Nanobody mutations at an ester cyclase interface

The target was a bacterial ester cyclase: MAESNEERVRSANDEIIGNGNLDVVDQIFSSDYVVHTGDKDYKGTQFVRRFVNQLRSAIPDIRVGEVEILMQKDDTITWQRTLSGTHQASMMGIPPSGKSVEWRDILVTRFDGEQIIEEWAVSDLAGQLLLKLPPA

The starting nanobody (VHH), numbered sequentially along its chain, was: QLQLVESGGGLVQAGGSLRLSCTASGSTVRMGWFRQGPGKEREFVAYIKVRSGTTYYADSVKGRFTISRDNAKNTLYLQMNSLKSEDTAVYYCAAIRSYGMMGPAVWGKGTRVTVSS

Predicted starting complex, target first:
């Protein structure tokens, strides 16, 4: 049975973010990948690797919490995730707090066949990191 | 490229007041004030969600400092009342341009506040 787009989203979260498995990035993401993050687009699978490396370096105990599918139609799936961990190194220009943080991402993911080719992403990670800056 | 320009720092006697300003050159979704005192790490002071107006304050400044924003001027303010010597620091404006996953926080160059006894 072919893997569903929901299963692909869940697997990507587990393997790439949860386990840090970057060997599967070129299988999951198209080389033409683009993500839209408000005013700026990021392109290519090298961006995915840089993002995950930065995230896991700054939050080495990162956990993927809930992954919730909100809607899907055709090749597009709208979903959200909760993420948590301890802020241990500088990220997004924000010094480490050493404190536990939890945040939510909301994404729209468009597939081309079995690969993710385009996403629209919203995240409050930077806001949560800023609120925790030491000393409290 | 978003730029932040702070102003309003200076020398003030304990018990006095100052108002800091930070003008942003473009759109933001979150803005805040942070400070770094002598021999200390940078710390959170106050923060605002731009669209909702929701505010947050460090415990050490609650009741004395008020963060506000003029949306028409794209300018963030920090009204600092009842100043104490421990408020002496370089004050930095910080902003987040979008809800993106990778965009770095943008920092101003800072404005110095010195509270004398």
């Amino acid at each position: 049975m072919a893997e569903s787009n929901e299963e692909r989203v869940r697997s990507a979260n587990d393997e790439i973010i949860g386990n840090g498995n970057l060997d599967v990035v070129d299988q999951i993401f198209s080389s033409d990948y683009v993500v839209h993050t408000g005013d700026k687009d990021y392109k290519g699978t090298q961006f995915v690797r840089r993002f995950v490396n930065q995230l896991r370096s700054a939050i080495p105990d990162i956990r993927v919490g809930e992954v919730e599918i909100l809607m899907q139609k055709d090749d597009t799936i709208t979903w959200q995730r909760t993420l948590s961990g301890t802020h241990q190194a500088s990220m997004m220009g924000i010094p480490p707090s050493g404190k536990s943080v939890e945040w939510r991402d909301i994404l729209v993911t468009r597939f081309d066949g079995e690969q993710i080719i385009e996403e629209w992403a919203v995240s409050d990670l930077a806001g949560q990191l800023l609120l925790k800056l030491p000393p409290a | 490229q978003l730029q932040l320009v702070e102003s309003g720092g200076g020398l003030v006697q304990a018990g006095g007041s100052l108002r800091l300003s930070c003008t942003a050159s473009g759109s933001t979704v979150r803005m805040g004030w942070f400070r770094q005192g002598p021999g200390k790490e940078r710390e959170f002071v106050a923060y605002i969600k731009v669209r909702s107006g929701t505010t947050y304050y460090a415990d050490s400044v609650k009741g004395r400092f008020t963060i506000s924003r003029d949306n028409a001027k794209n300018t963030l303010y920090l009204q600092m009342n009842s100043l104490k010597s421990e408020d002496t620091a370089v004050y930095y404006c910080a902003a987040i341009r979008s809800y993106g996953m990778m965009g770095p926080a943008v920092w101003g160059k800072g404005t110095r506040v010195t509270v004398s006894s």

Every structure and outcome described here was predicted by computation, not measured.

The first candidate, I96V/M102L, underperformed the starting design in silico. Originally, binder Ile96 rested against target Ala126 and Leu130, while binder Met102 lay among the target's aromatic Tyr42, Phe47 and Phe51. The mutant could not be placed reliably on the target. Both mutations shortened a hydrophobic side chain, which may have loosened the fit, but their effects could not be separated.

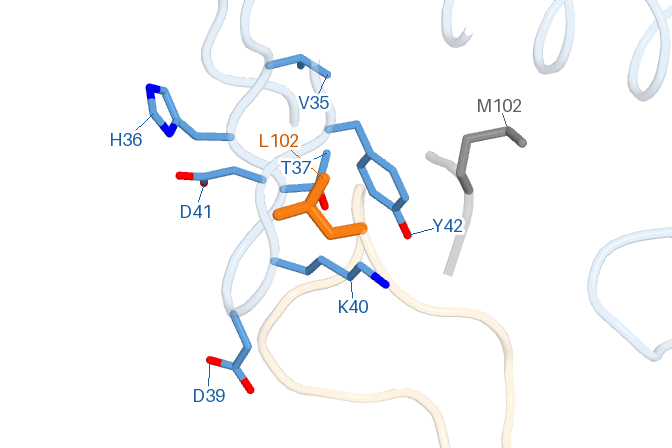
M102L overlaid on the earlier pose, with the old side chain gray, the new one orange, and target residues including Thr37, Lys40 and Tyr42 blue. Dashes in these pictures mark polar contacts in a single prediction; the text counts only contacts that most of the models share.

A105L also underperformed the start. Binder Ala105 had formed a backbone hydrogen bond with target Met92 and touched target Ile94. No trustworthy binding mode emerged with leucine. Since a backbone bond holds two chains close together, there may have been too little room for a larger side chain.

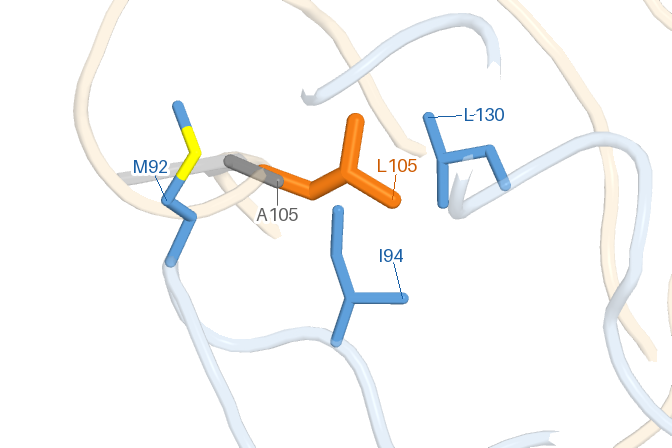
A105L overlaid on the earlier pose, near target Met92, Ile94 and Leu130.

With M101R, the nanobody again underperformed in silico. Binder Met101 had sat against target Phe51, Ala121 and Ser123, whereas the arginine variant had no dependable pose. Burying a charge beside phenylalanine and alanine would be costly, which is a plausible explanation.

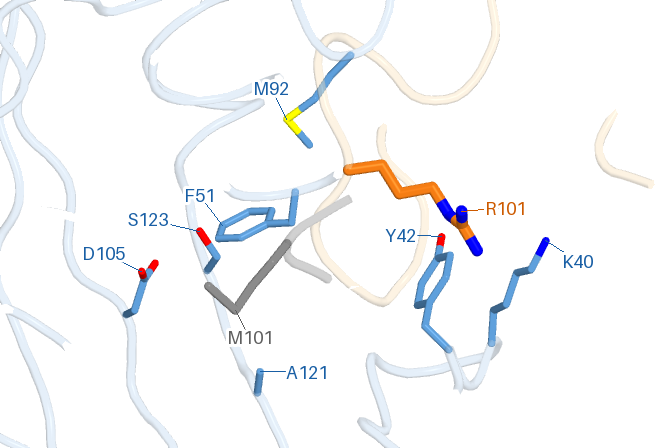
M101R overlaid on the earlier pose, near target Phe51, Asp105, Ala121 and Ser123.

The A105K candidate underperformed too, leaving the start as the best design so far. Its placement was too uncertain to tell whether alanine's contacts with target Met92 and Ile94 survived. Lysine and leucine differ in charge but are both much larger than alanine, so size seemed the likeliest shared problem.

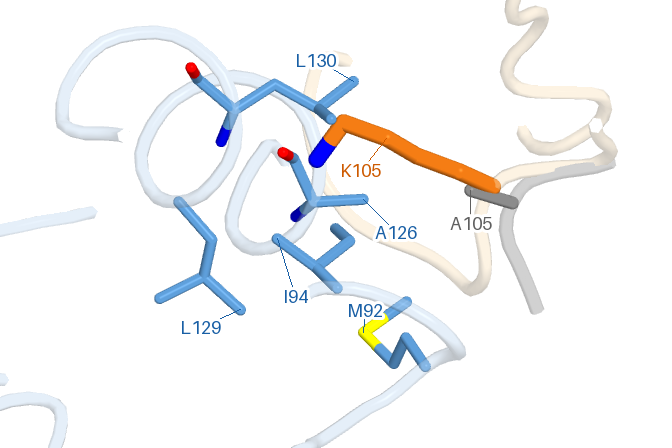
A105K overlaid on the earlier pose, near target Met92, Ile94, Leu129 and Leu130.

M102F/G103V outperformed the start in silico and became the best design so far. Binder Phe102 kept only target Phe51 from methionine's aromatic partners. Binder Gly103 had grazed target Tyr42 and Met92, and valine made similarly faint contact with target Thr37, Met92 and Ala126. Nearby, binder Met101 gained contact with target Asp105. Replacing a flexible glycine may have steadied the loop, but neither mutation could be credited alone.

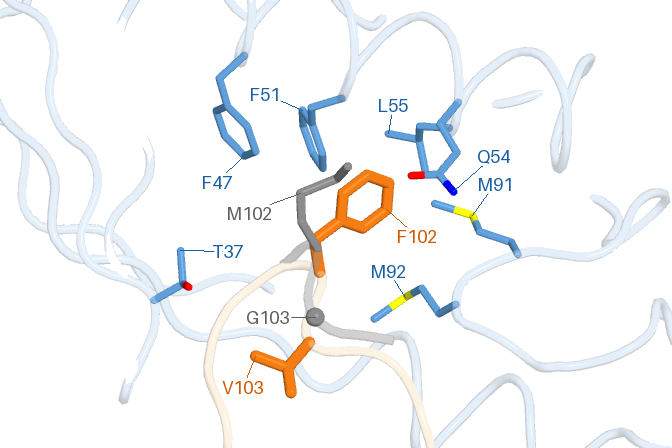
M102F/G103V, with target Thr37, Phe47, Phe51, Gln54 and Met92.

On that new background, I96S underperformed by a wide margin. Isoleucine had covered Ala126 and Leu130 on a target helix, and the serine variant yielded no convincing complex. A small polar side chain was probably unable to shield this hydrophobic patch from water.

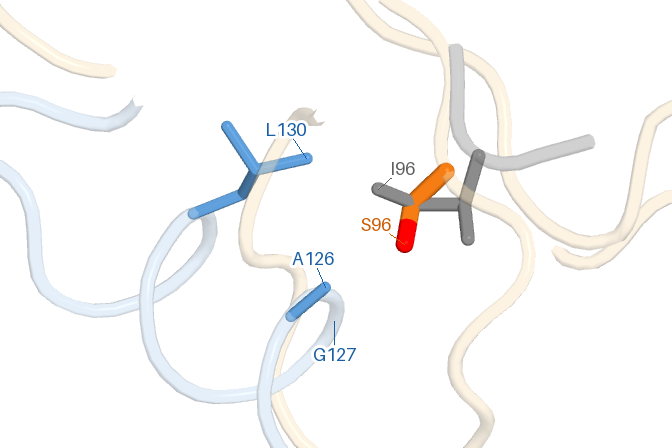
I96S overlaid on the earlier pose, beside target Ala126, Gly127 and Leu130.

Y99K likewise underperformed badly in silico. Binder Tyr99 had leaned on Val122 in a target strand while its backbone bonded to that of target Ser123. With lysine, the binding mode was uncertain. Lysine can make the same backbone bond in principle, so the loss of the ring's broad surface, or the added charge, was the more likely cause.

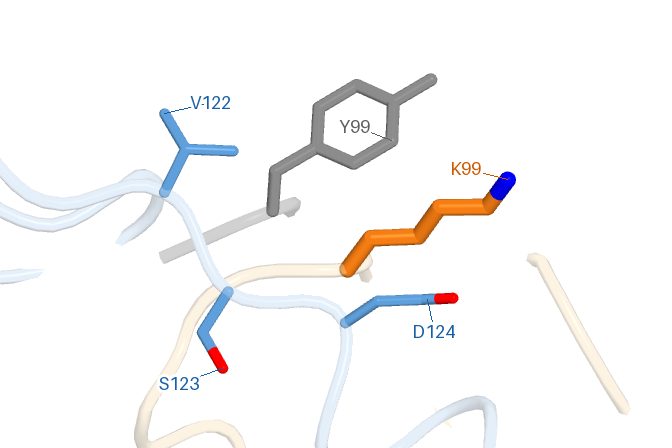
Y99K, beside target Val122, Ser123 and Asp124.

Next came F102L, which outperformed the best design so far and was carried forward with Val103. Binder Leu102 reached both Phe47 and Phe51 of the target, where phenylalanine had reached only Phe51. Leucine's shape may have fitted this helix better, enough to offset the contacts lost between binder Glu43 and target Pro135 and between binder Met101 and target Ser123. The result also cast suspicion on I96V in the first candidate, although position 103 differed there.

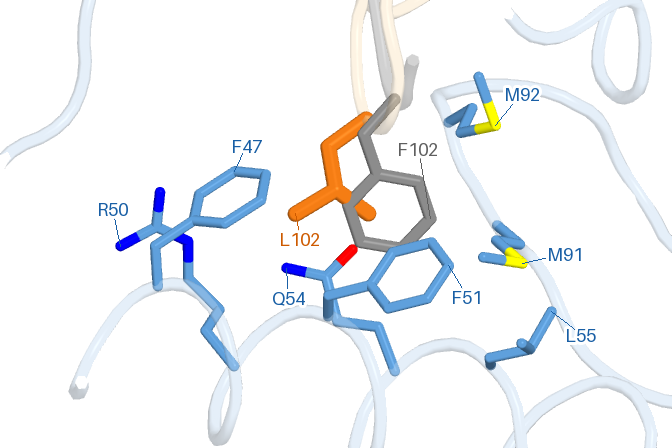
F102L, with target Phe47, Arg50, Phe51 and Gln54.

R30M/L102I strongly underperformed the Leu102 design in silico, and the nanobody docked differently. Binder Arg30 had formed a salt bridge with target Asp124, whereas the uncharged Met30 lay against target Leu130 and Leu131. Binder Ile102 left the target's Phe47 and Phe51 for its Arg104, Ile106 and Asp124. Either losing the charge pair or introducing a branch next to the loop's backbone could have upset the original orientation.

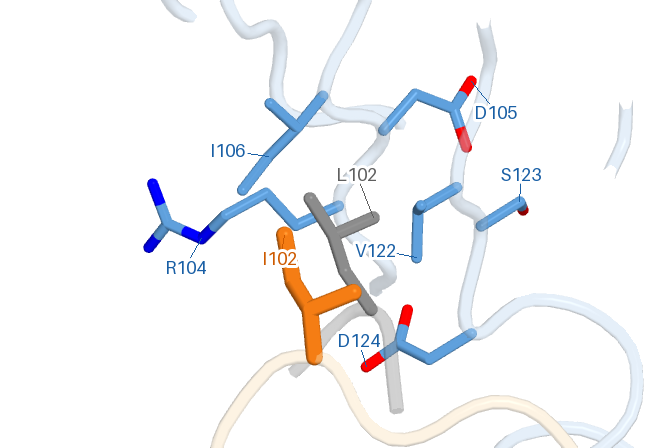
L102I, with the earlier binder overlaid on the new pose near target Arg104, Ile106 and Asp124.

Y47F/S98H roughly matched the best design so far and was not kept. Binder Phe47 preserved tyrosine's contacts with target Leu130 and Leu131 and added Gly127. Binder His98 settled against target Gly38, where serine had only skimmed Gly38 and Asp39. Unless opposing effects cancelled, the tyrosine hydroxyl seemed dispensable here, and the extra contact brought no clear benefit.

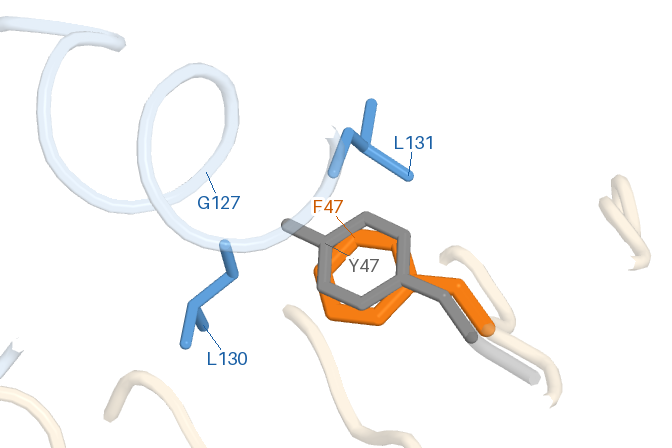
Y47F, beside target Gly127, Leu130 and Leu131.

The pair Y47R/M101W underperformed severely in silico. Binder Arg47 retained target Leu131 but lost Leu130. Binder Trp101 kept methionine's backbone hydrogen bond to target Thr37 and its contacts with Phe51, Leu107 and Ala121, giving up Asp105 while spreading onto Val35, Thr37 and Phe47. A charge beside the target's leucines or an oversized ring at position 101 could each have been responsible.

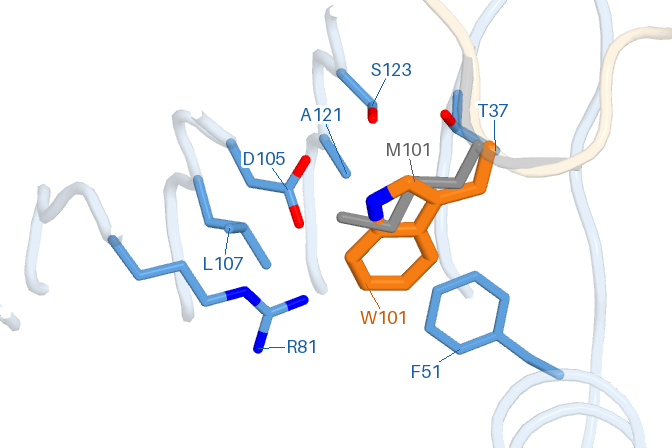
M101W, with target Thr37, Phe51, Asp105, Leu107 and Ala121.

V103E outperformed the best design so far in silico and replaced it. Like valine, binder Glu103 only brushed target Met92 and Ala126, and the faint contact with target Gly38 disappeared. The gains appeared at the target's C-terminal tail, where binder Arg35 and Glu43 met Ala136 and binder Phe44 formed a backbone hydrogen bond with Pro134. Glutamate may suit a position with so little burial, but its own contacts did not explain the improvement.

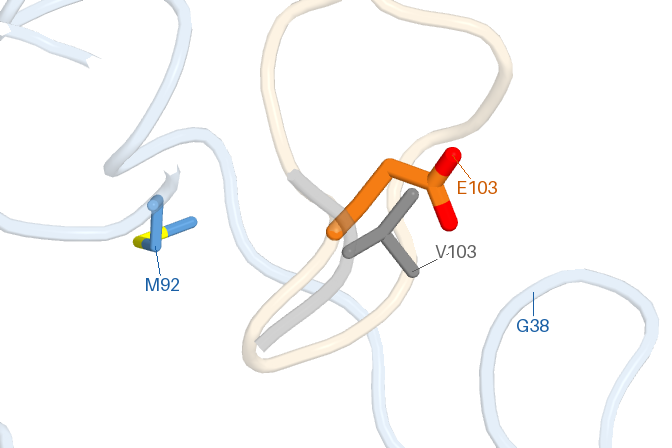
V103E, near target Gly38 and Met92.

Adding G100K to the Leu102 and Glu103 design made it underperform by a large margin. Binder Gly100 had lightly touched target Thr37, Gly38 and Ser123, while lysine pressed against Thr37. At the target's tail, binder Phe44 lost its backbone bonds to Pro134 and Ala136, and binder Arg35 lost Ala136. New contacts from binder Glu43 to target Pro135 and binder Trp107 to target Leu133 did not compensate. The loop may have needed glycine's small size or backbone freedom.

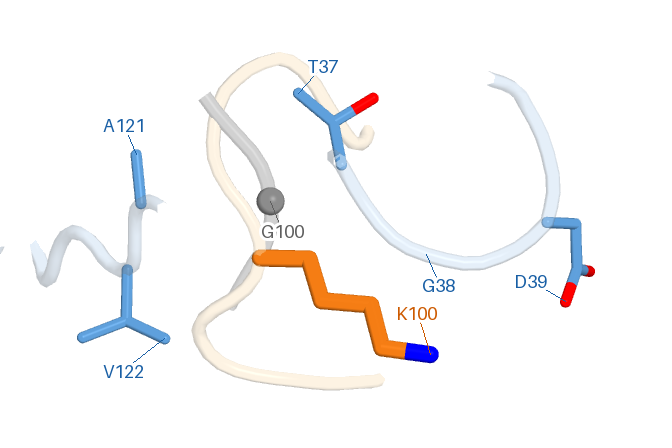
G100K, near target Thr37, Gly38 and Asp39.

Y47D/I96V underperformed in silico and was set aside. Binder Tyr47 had covered target Gly127, Leu130 and Leu131 and hydrogen-bonded to the Gly127 backbone, but aspartate kept only Leu131. Binder Val96 still reached target Ala126 but no longer Leu130. Although binder Arg30 picked up target Gly127 and Leu131, both mutations withdrew hydrophobic cover from Leu130, so either or both may have hurt.

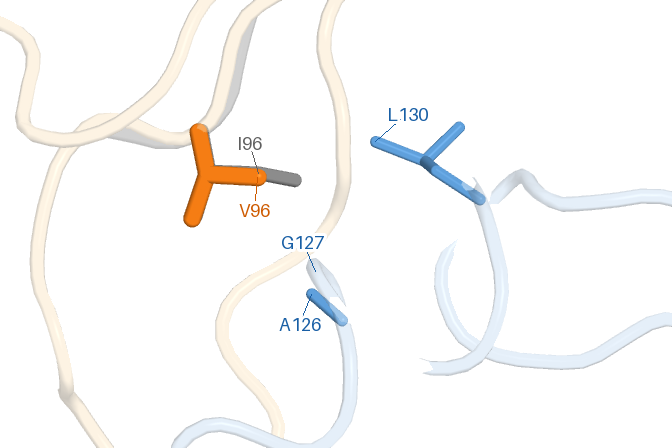
I96V, beside target Ala126, Gly127 and Leu130.

The M101F candidate underperformed the best design so far. Binder Phe101 kept the backbone bond to target Thr37 and all of methionine's partners (target Thr37, Phe51, Asp105, Leu107 and Ala121), and it added Phe47, Val122 and Ser123. The contacts alone therefore did not explain the result. Taken with the arginine and tryptophan candidates, it suggested a site suited to a side chain that is both flexible and uncharged.

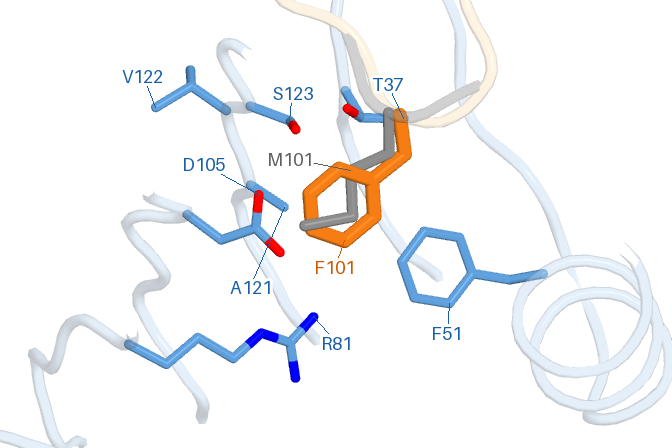
M101F, with target Thr37, Phe51, Asp105, Ala121 and Ser123.

The best design overall carried M102L/G103E and far outperformed the start in silico, with a confidently predicted interface: QLQLVESGGGLVQAGGSLRLSCTASGSTVRMGWFRQGPGKEREFVAYIKVRSGTTYYADSVKGRFTISRDNAKNTLYLQMNSLKSEDTAVYYCAAIRSYGMLEPAVWGKGTRVTVSS

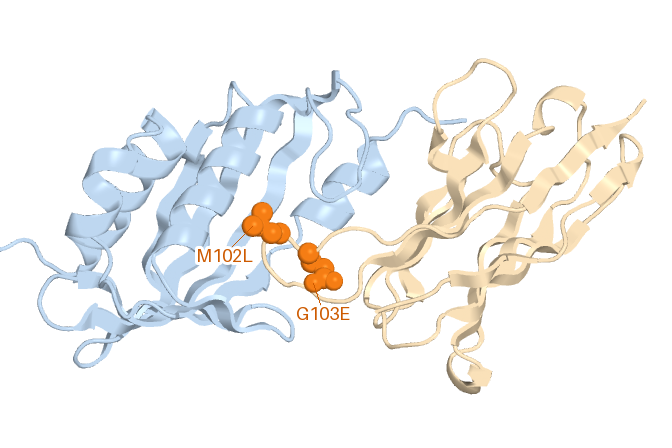
The final complex, with the target pale blue, the binder pale orange, and the M102L/G103E side chains as orange spheres.

For this target, the predictions favored hydrophobic cover on the helix bearing Ala126, Leu130 and Leu131, supplied by binder Phe34, Phe44, Tyr47, Tyr56, Ile96 and Trp107. Isoleucine did best at position 96, and either tyrosine or phenylalanine appeared acceptable at 47. In the binder's long loop, they favored aromatic Tyr99 beside target Val122, glycine at 100, flexible Met101 against target Phe51 and the nearby strands, and leucine over phenylalanine at 102, facing target Phe47, Phe51 and Gln54. Glutamate was preferred to valine at 103, and a small alanine at 105 beside target Met92 and Ile94.

Polar contacts completed the modelled interface, including salt bridges from binder Arg30 to target Asp124 and binder Arg97 to target Asp39, and backbone bonds from binder Phe44 to the target's tail, though none of these was tested in isolation. The predictions argued against enlarging binder positions 100 or 105, putting a ring at 101, or replacing the hydrophobic contact residues with charged or small polar ones, and they did not reward extra contact for its own sake.